Substitutions in a minibinder against an Aha1-like protein

The target, an Activator of Hsp90 ATPase homologue 1/2-like C-terminal domain-containing protein from Actinomycetota: MQHNFLYSVEREYTQPMSRIWEAWTDAAQLEAWYHPTVLANVPGSSVSEPHVGGNWAIAVDVPEAGFQSCFWGTYTAIEPGKLIEHTMFYSQDPAEFAAKDLSGEFAKIVVDFEERPTGTWVKFSQYGELPEEHIPLAKAGMDSYFQSLADYLD

The starting 89-residue minibinder: NKKKGSSFPIRAQIDLFKAKIKAFKKENEGFTEKEFAKAAIRMLAEALEYFEEDDADEDEVLEKLKDEYSEYSDELIEFVVEFAESLKQ

Co-folded model of the target and the binder:
């Protein structure tokens, strides 16, 4: 499987690096903010073991669809205050989410962090394969996640 | 039938969008569910690009999409544009 660059989204937050890093690595914090602004995460679904080989997981509730959008993977790189990399798998099937099978196709997620005089800059990049028509949606959707973080930190 | 697809963080919003567009399928019965959903996703992506890259307003985006997707119902296209605007918020 080739992992080509697909898109990135970036934003500068006014909070210091330690606050932003905790928000991106703590399971309870991720559960509180790591969703599009108009949706919510399933209580108790978040897992974050922020070390190489550790699990990452979260489920987003989509009541109008009648199912949950489930994501999981493993951390592949962690450089405190600088870099998070993890794989990301997806399923609508709660049995697959529970199993967290790591075989098959996955996205590669890279989150870069940089401390600035005015706050903390964060860039989210996705690598993998997506239909071309999904790229604008992924960018717009990830901007919504970044707004959810801003709201959570406020 | 398939519960797997391309993984990306906002797939949940696409799942929401797919659930909402089902209300417009009866006005677009000439298409399979897969064709219908794929076209609606394309409309959404194009709407987002028009809003952002062309700095177009809602009426301009509606006009362009109704012209490009004339075989789909006006009601679907109007919903798609509304959904696209909600993602910008």

The binder's N-terminal loop and first helix lay across a largely hydrophobic site that included target Val60, Phe71, Met88, Tyr90 and Tyr145, with Glu64 at one edge. Its second helix rested against the target helix bearing Glu133, Leu137 and Ala140. Nothing here was measured: the structures were predicted, and each effect on binding was a computational judgment of the modelled interface. Every mutant was made from the best binder so far, the incumbent, and compared with it.

1. Phe8→Trp in the N-terminal loop and Leu16→Phe in helix 1 lowered predicted affinity. Trp8 kept target Leu130 and Ala138 and added His134, while Phe16 traded target Val62 for Val38. Binder Lys20 lost its salt bridge to target Glu64, perhaps disturbed by the larger ring a helical turn away.

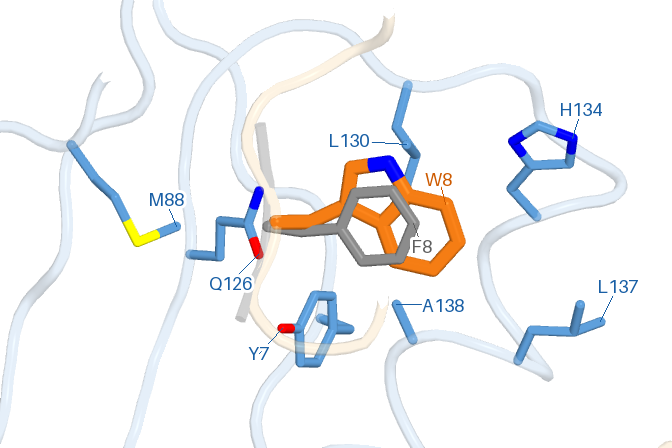
Phe8→Trp near target Leu130, His134 and Ala138, with the old side chain gray, the new one orange and target residues blue. Here and below, any dashes link polar atoms that lie close in one sampled model; some don't hold up in repeat predictions, and the text doesn't count them.

2. With Arg11→Met and Ala12→Pro, early in helix 1, the modelled interaction got stronger, and both were kept. The binder shifted: Arg11 had lain against target Phe71 and Tyr90, whereas Met11 met Ala138. Pro12 extended alanine's contact with target Val60 to Ser69 and Phe71. Proline is well tolerated in a helix's first turn, and its ring probably filled this spot better.

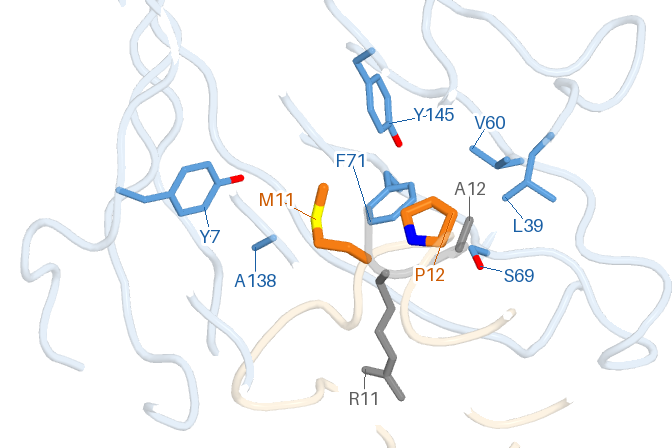
Ala12→Pro and Arg11→Met with target Val60, Ser69, Phe71 and Ala138.

3. The helix 1 pair Ile10→Leu and Gln13→Asn came out behind in the prediction. Leu10 gave up target Tyr90 and only grazed Phe71. Gln13 had touched target Gly141 and hydrogen-bonded to the Leu137 backbone, but Asn13, perhaps too short to reach, lay against target Pro36.

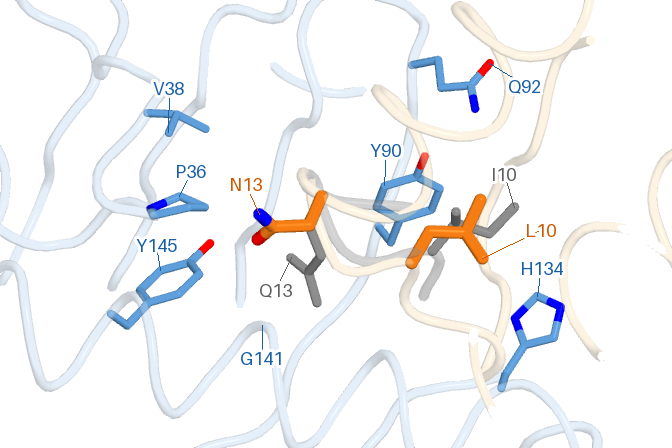
Gln13→Asn and Ile10→Leu with target Pro36, Tyr90 and Gly141.

4. Leu16→Arg in helix 1, with Gln89→His at the C-terminus, was expected to reduce affinity. Arg16 formed a salt bridge with target Glu64 but left Val62, and His89 settled against target Gln147. Binder Phe8 and Pro9 also shed hydrophobic contacts, which a new charge pair apparently could not replace.

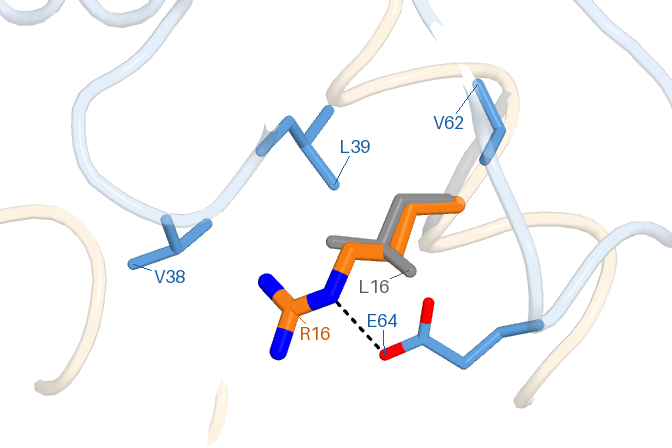
Leu16→Arg with target Leu39, Val62 and Glu64.

5. Ile14→Ser in helix 1 and Leu44→Ile in helix 2 decreased predicted affinity sharply. Both original residues had touched target Leu137, and Ile14 also reached His134. The mutant could not be placed reliably, so its contacts are unknown, but a small polar serine plausibly broke up this hydrophobic cluster.

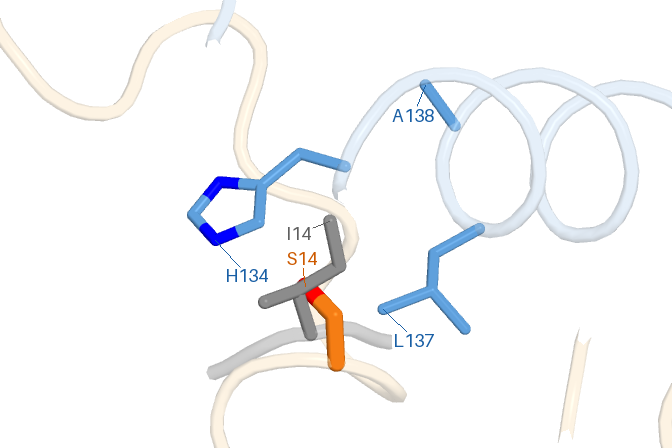
Ile14→Ser with target His134, Leu137 and Ala138.

6. The reversion Pro12→Ala, with Arg42→Lys in helix 2, weakened the modelled interaction. Ala12 held target Val60 but no longer reached Ser69 or Phe71, and Lys42 lost arginine's salt bridge to target Glu133. Either loss could have mattered.

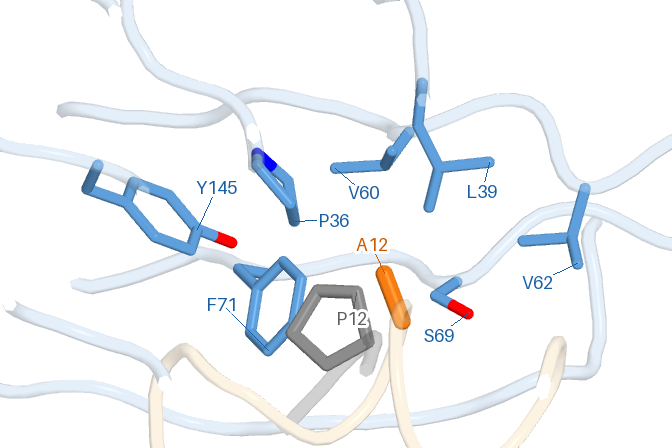
Pro12→Ala with target Val60, Ser69 and Phe71.

7. Glu29→Pro, in a loop, together with Arg42→Lys left predicted affinity about the same, and the incumbent stayed. Position 29 had no lasting target contact in either form, and Lys42 merely brushed target Glu133. That salt bridge thus seemed dispensable, pointing to the loss of Pro12 as the previous mutant's likelier problem.

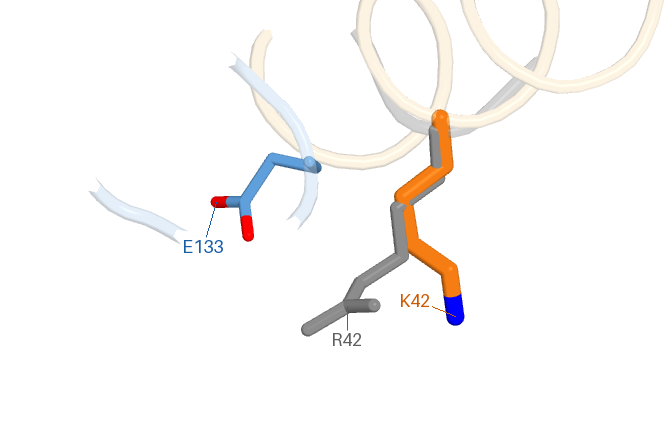
Arg42→Lys with target Glu133.

8. Ala19→Val, alone in helix 1, came out far behind in the prediction. Alanine had fitted against target Glu64 and Ala65, while valine kept only Ala65. Binder Lys20 stopped leaning on target Glu64, and binder Gln13 lost its hydrogen bond to the Leu137 backbone. There was probably too little room for a branched side chain.

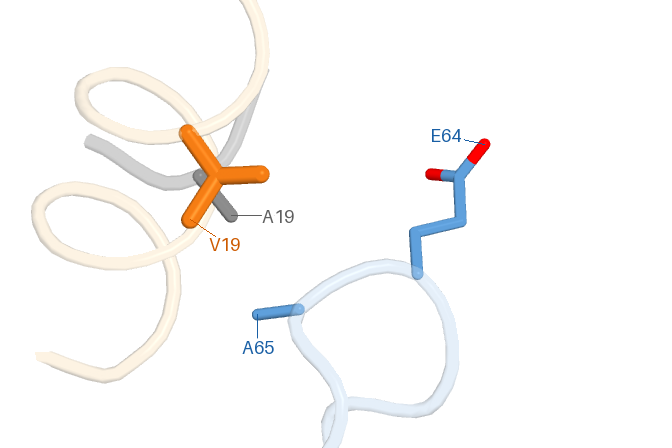
Ala19→Val with target Glu64 and Ala65.

9. With Asn1→Thr at the N-terminus and Leu44→Ile, predicted affinity decreased. Position 1 still skimmed target Gln92 and position 44 still met target Leu137, so the local contacts explain little, though binder Gln13 again lost its hydrogen bond. The milder loss suggested that Ser14 had contributed much of the damage in mutant 5.

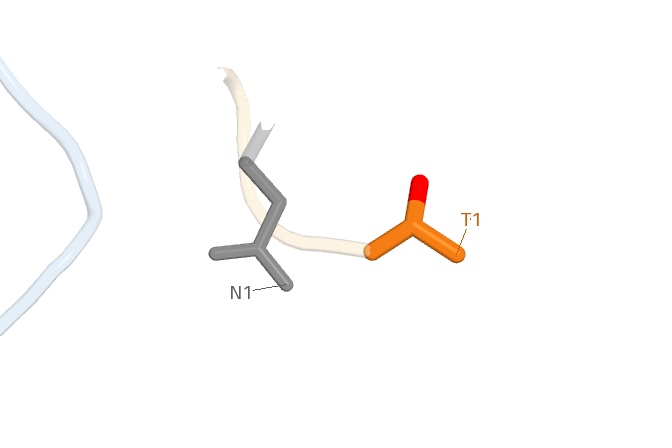
Asn1→Thr, with the old binder overlaid on the new pose and no target residue near enough to draw.

10. Ile10→Gly, at the start of helix 1, was expected to enhance affinity and was carried forward. Isoleucine had rested on target Tyr90, whereas glycine hardly reached Tyr90 or Phe71, and binder Pro9 lost Tyr90 too. The contacts do not explain the gain; glycine may have eased the turn from loop into helix.

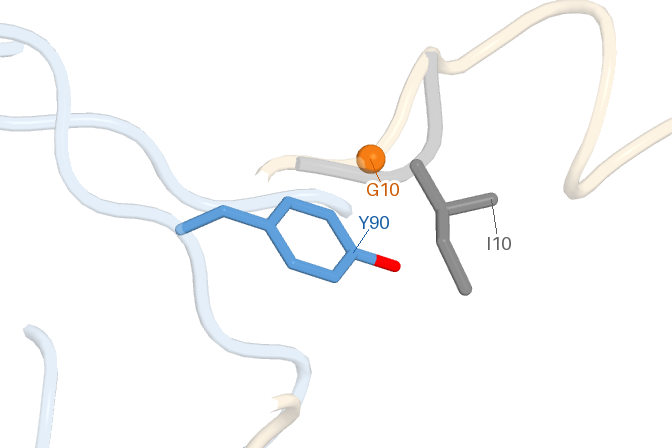
Ile10→Gly with target Tyr90.

11. Ile14→Tyr and Asp15→Tyr, both in helix 1, made the modelled interaction weaker. Tyr14 retained target Leu137 but not His134. Tyr15 stayed on target Phe67 but replaced aspartate's hydrogen bonds to Ser69 and Tyr90 with a bond to Gln92. The binder moved, suggesting that the two rings did not fit the existing arrangement.

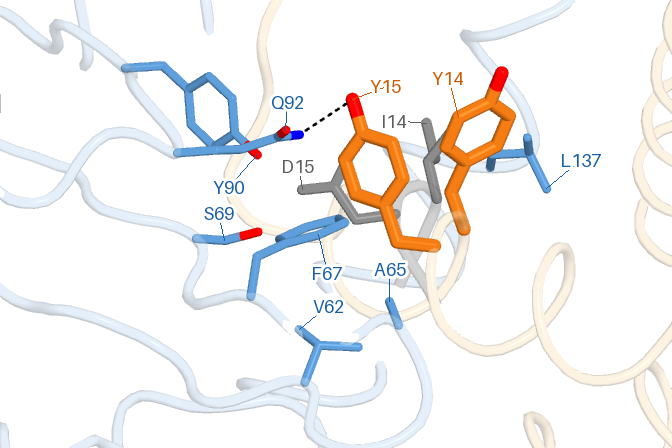
Asp15→Tyr and Ile14→Tyr with target Phe67, Ser69, Tyr90, Gln92 and Leu137.

12. Pro12→Trp, with Glu49→Val in helix 2, came out about level in the prediction and was not kept. In a shifted pose, Trp12 left proline's site at target Val60, Ser69, Phe71 and Tyr145 for Pro36, Val38 and Leu39. Val49 made firmer contact with target Pro136, while binder Asp15 lost its bond to target Ser69. Gains and losses may have cancelled.

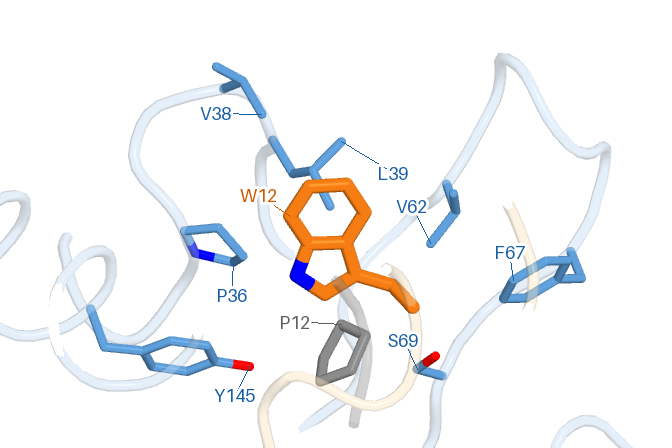
Pro12→Trp with target Pro36, Val38, Leu39 and Ser69.

13. Ala19→Ile reduced predicted affinity. Like valine, isoleucine touched target Ala65 but not Glu64. The binder repositioned, and its Gln13 and Leu16 lost contacts, again consistent with a tight space that suits alanine.

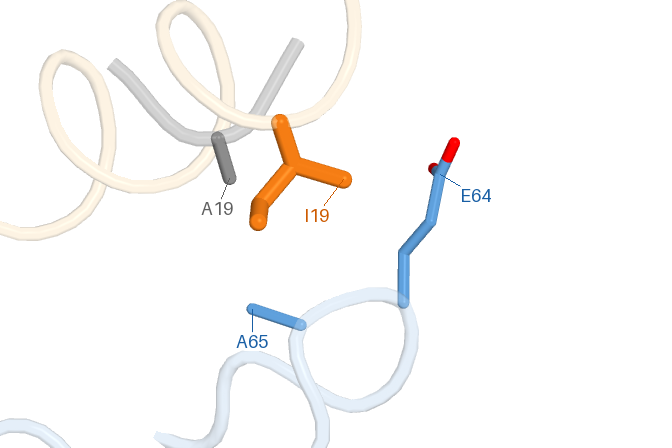
Ala19→Ile with target Glu64 and Ala65.

14. Asp15→Asn, with Leu87→Phe in helix 4, came out ahead in the prediction and became the incumbent. Asn15 preserved the contact with target Phe67 and the hydrogen bonds to Ser69 and Tyr90, so these apparently needed no charge. Phe87 extended leucine's contact with target Ala140 to Gly141, where small residues leave room for a flat ring. The pose also shifted, bringing binder Pro9 against target Tyr145 with a backbone hydrogen bond. Neither substitution could be credited alone.

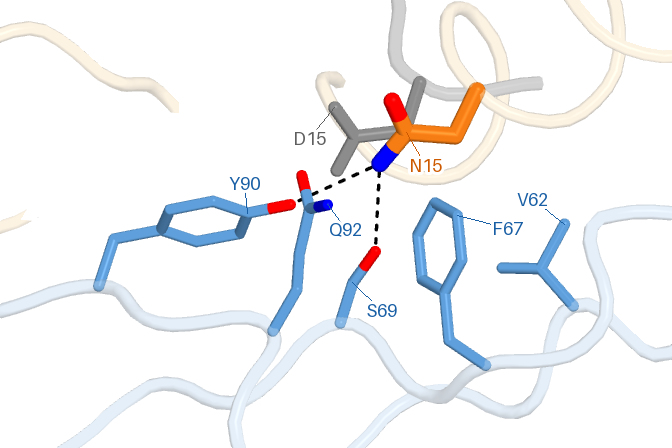
Asp15→Asn with target Phe67, Ser69 and Tyr90.

15. Lys3→Trp and Ser7→Ile, in the N-terminal loop, increased predicted affinity, and both were retained. Trp3 exchanged a salt bridge to target Glu96 for contact with Tyr90 and Gln92. Ile7 kept serine's contact with target Tyr90 and its backbone hydrogen bond to Gln126, adding Met88 and Phe106. Binder Asn1 also engaged target Trp72, Tyr90 and Asp101. Together, the larger nonpolar side chains probably anchored the loop on the target's sheet.

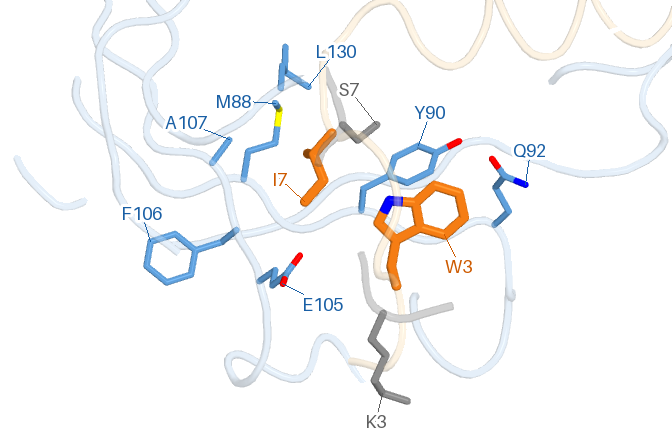
Ser7→Ile and Lys3→Trp with target Met88, Tyr90, Gln92 and Phe106.

16. With Ala19→Pro and the reversion Phe87→Leu, the modelled interaction got weaker. Pro19 kept target Glu64 but lost Ala65, and Leu87 left target Ala140 and Gly141, just grazing Ser144. Binder Asn1 lost its recent contacts too. Proline this far into a helix disrupts backbone hydrogen bonding, so both substitutions were plausible causes.

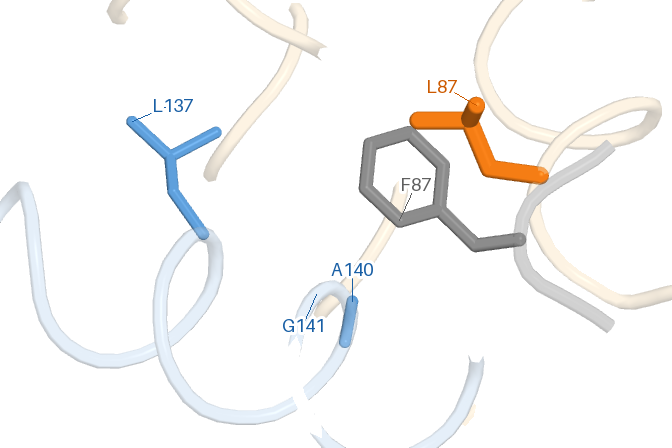
Phe87→Leu with target Leu137, Ala140 and Gly141.

17. Phe87→Tyr left predicted affinity essentially unchanged and was not adopted. The ring still covered target Ala140 and Gly141, and the hydroxyl seemed to add nothing. Binder Asn1 lost contacts and binder Glu52 approached the like-charged target Asp143, without evident net cost.

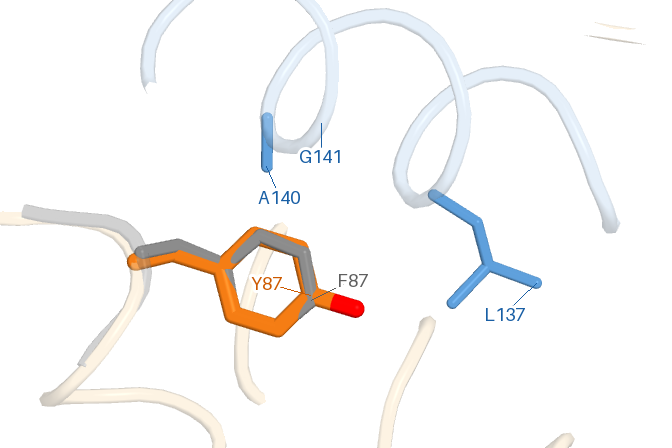
Phe87→Tyr with target Leu137, Ala140 and Gly141.

The best design was mutant 15, which had a confidently modelled interface and came out far ahead of the start in the prediction. It carried Lys3→Trp, Ser7→Ile, Ile10→Gly, Arg11→Met, Ala12→Pro, Asp15→Asn and Leu87→Phe.

Its sequence: NKWKGSIFPGMPQINLFKAKIKAFKKENEGFTEKEFAKAAIRMLAEALEYFEEDDADEDEVLEKLKDEYSEYSDELIEFVVEFAESFKQ

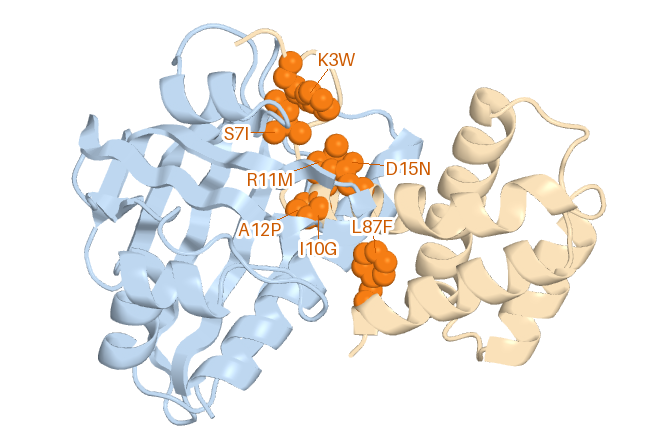
The final complex, with the target pale blue, the binder pale orange and side chains that differ from the start as orange spheres.

Against this target, the predictions favored a hydrophobic N-terminal loop, with binder Trp3 and Ile7 around target Tyr90, Phe8 against target Leu130, and Pro9 against target Met88 and Tyr145. In helix 1 they favored glycine at 10, Met11 with Pro12, and a compact hydrogen-bonding residue at 15 facing target Ser69 and Tyr90. Aliphatic side chains suited binder positions 14 and 44, where isoleucine and leucine met target Leu137, and position 16, where leucine met target Val62. An aromatic ring at 87 suited the surface over target Ala140 and Gly141. Most of these preferences came from paired substitutions, so individual contributions remain uncertain.

The clearest thing to avoid was a branched side chain in place of binder Ala19. Mutants with serine at 14, tyrosines at 14 and 15, or phenylalanine or arginine at 16 also lost predicted affinity. Overall, the predictions appeared to reward close nonpolar fit more than salt bridges at the rim of the site.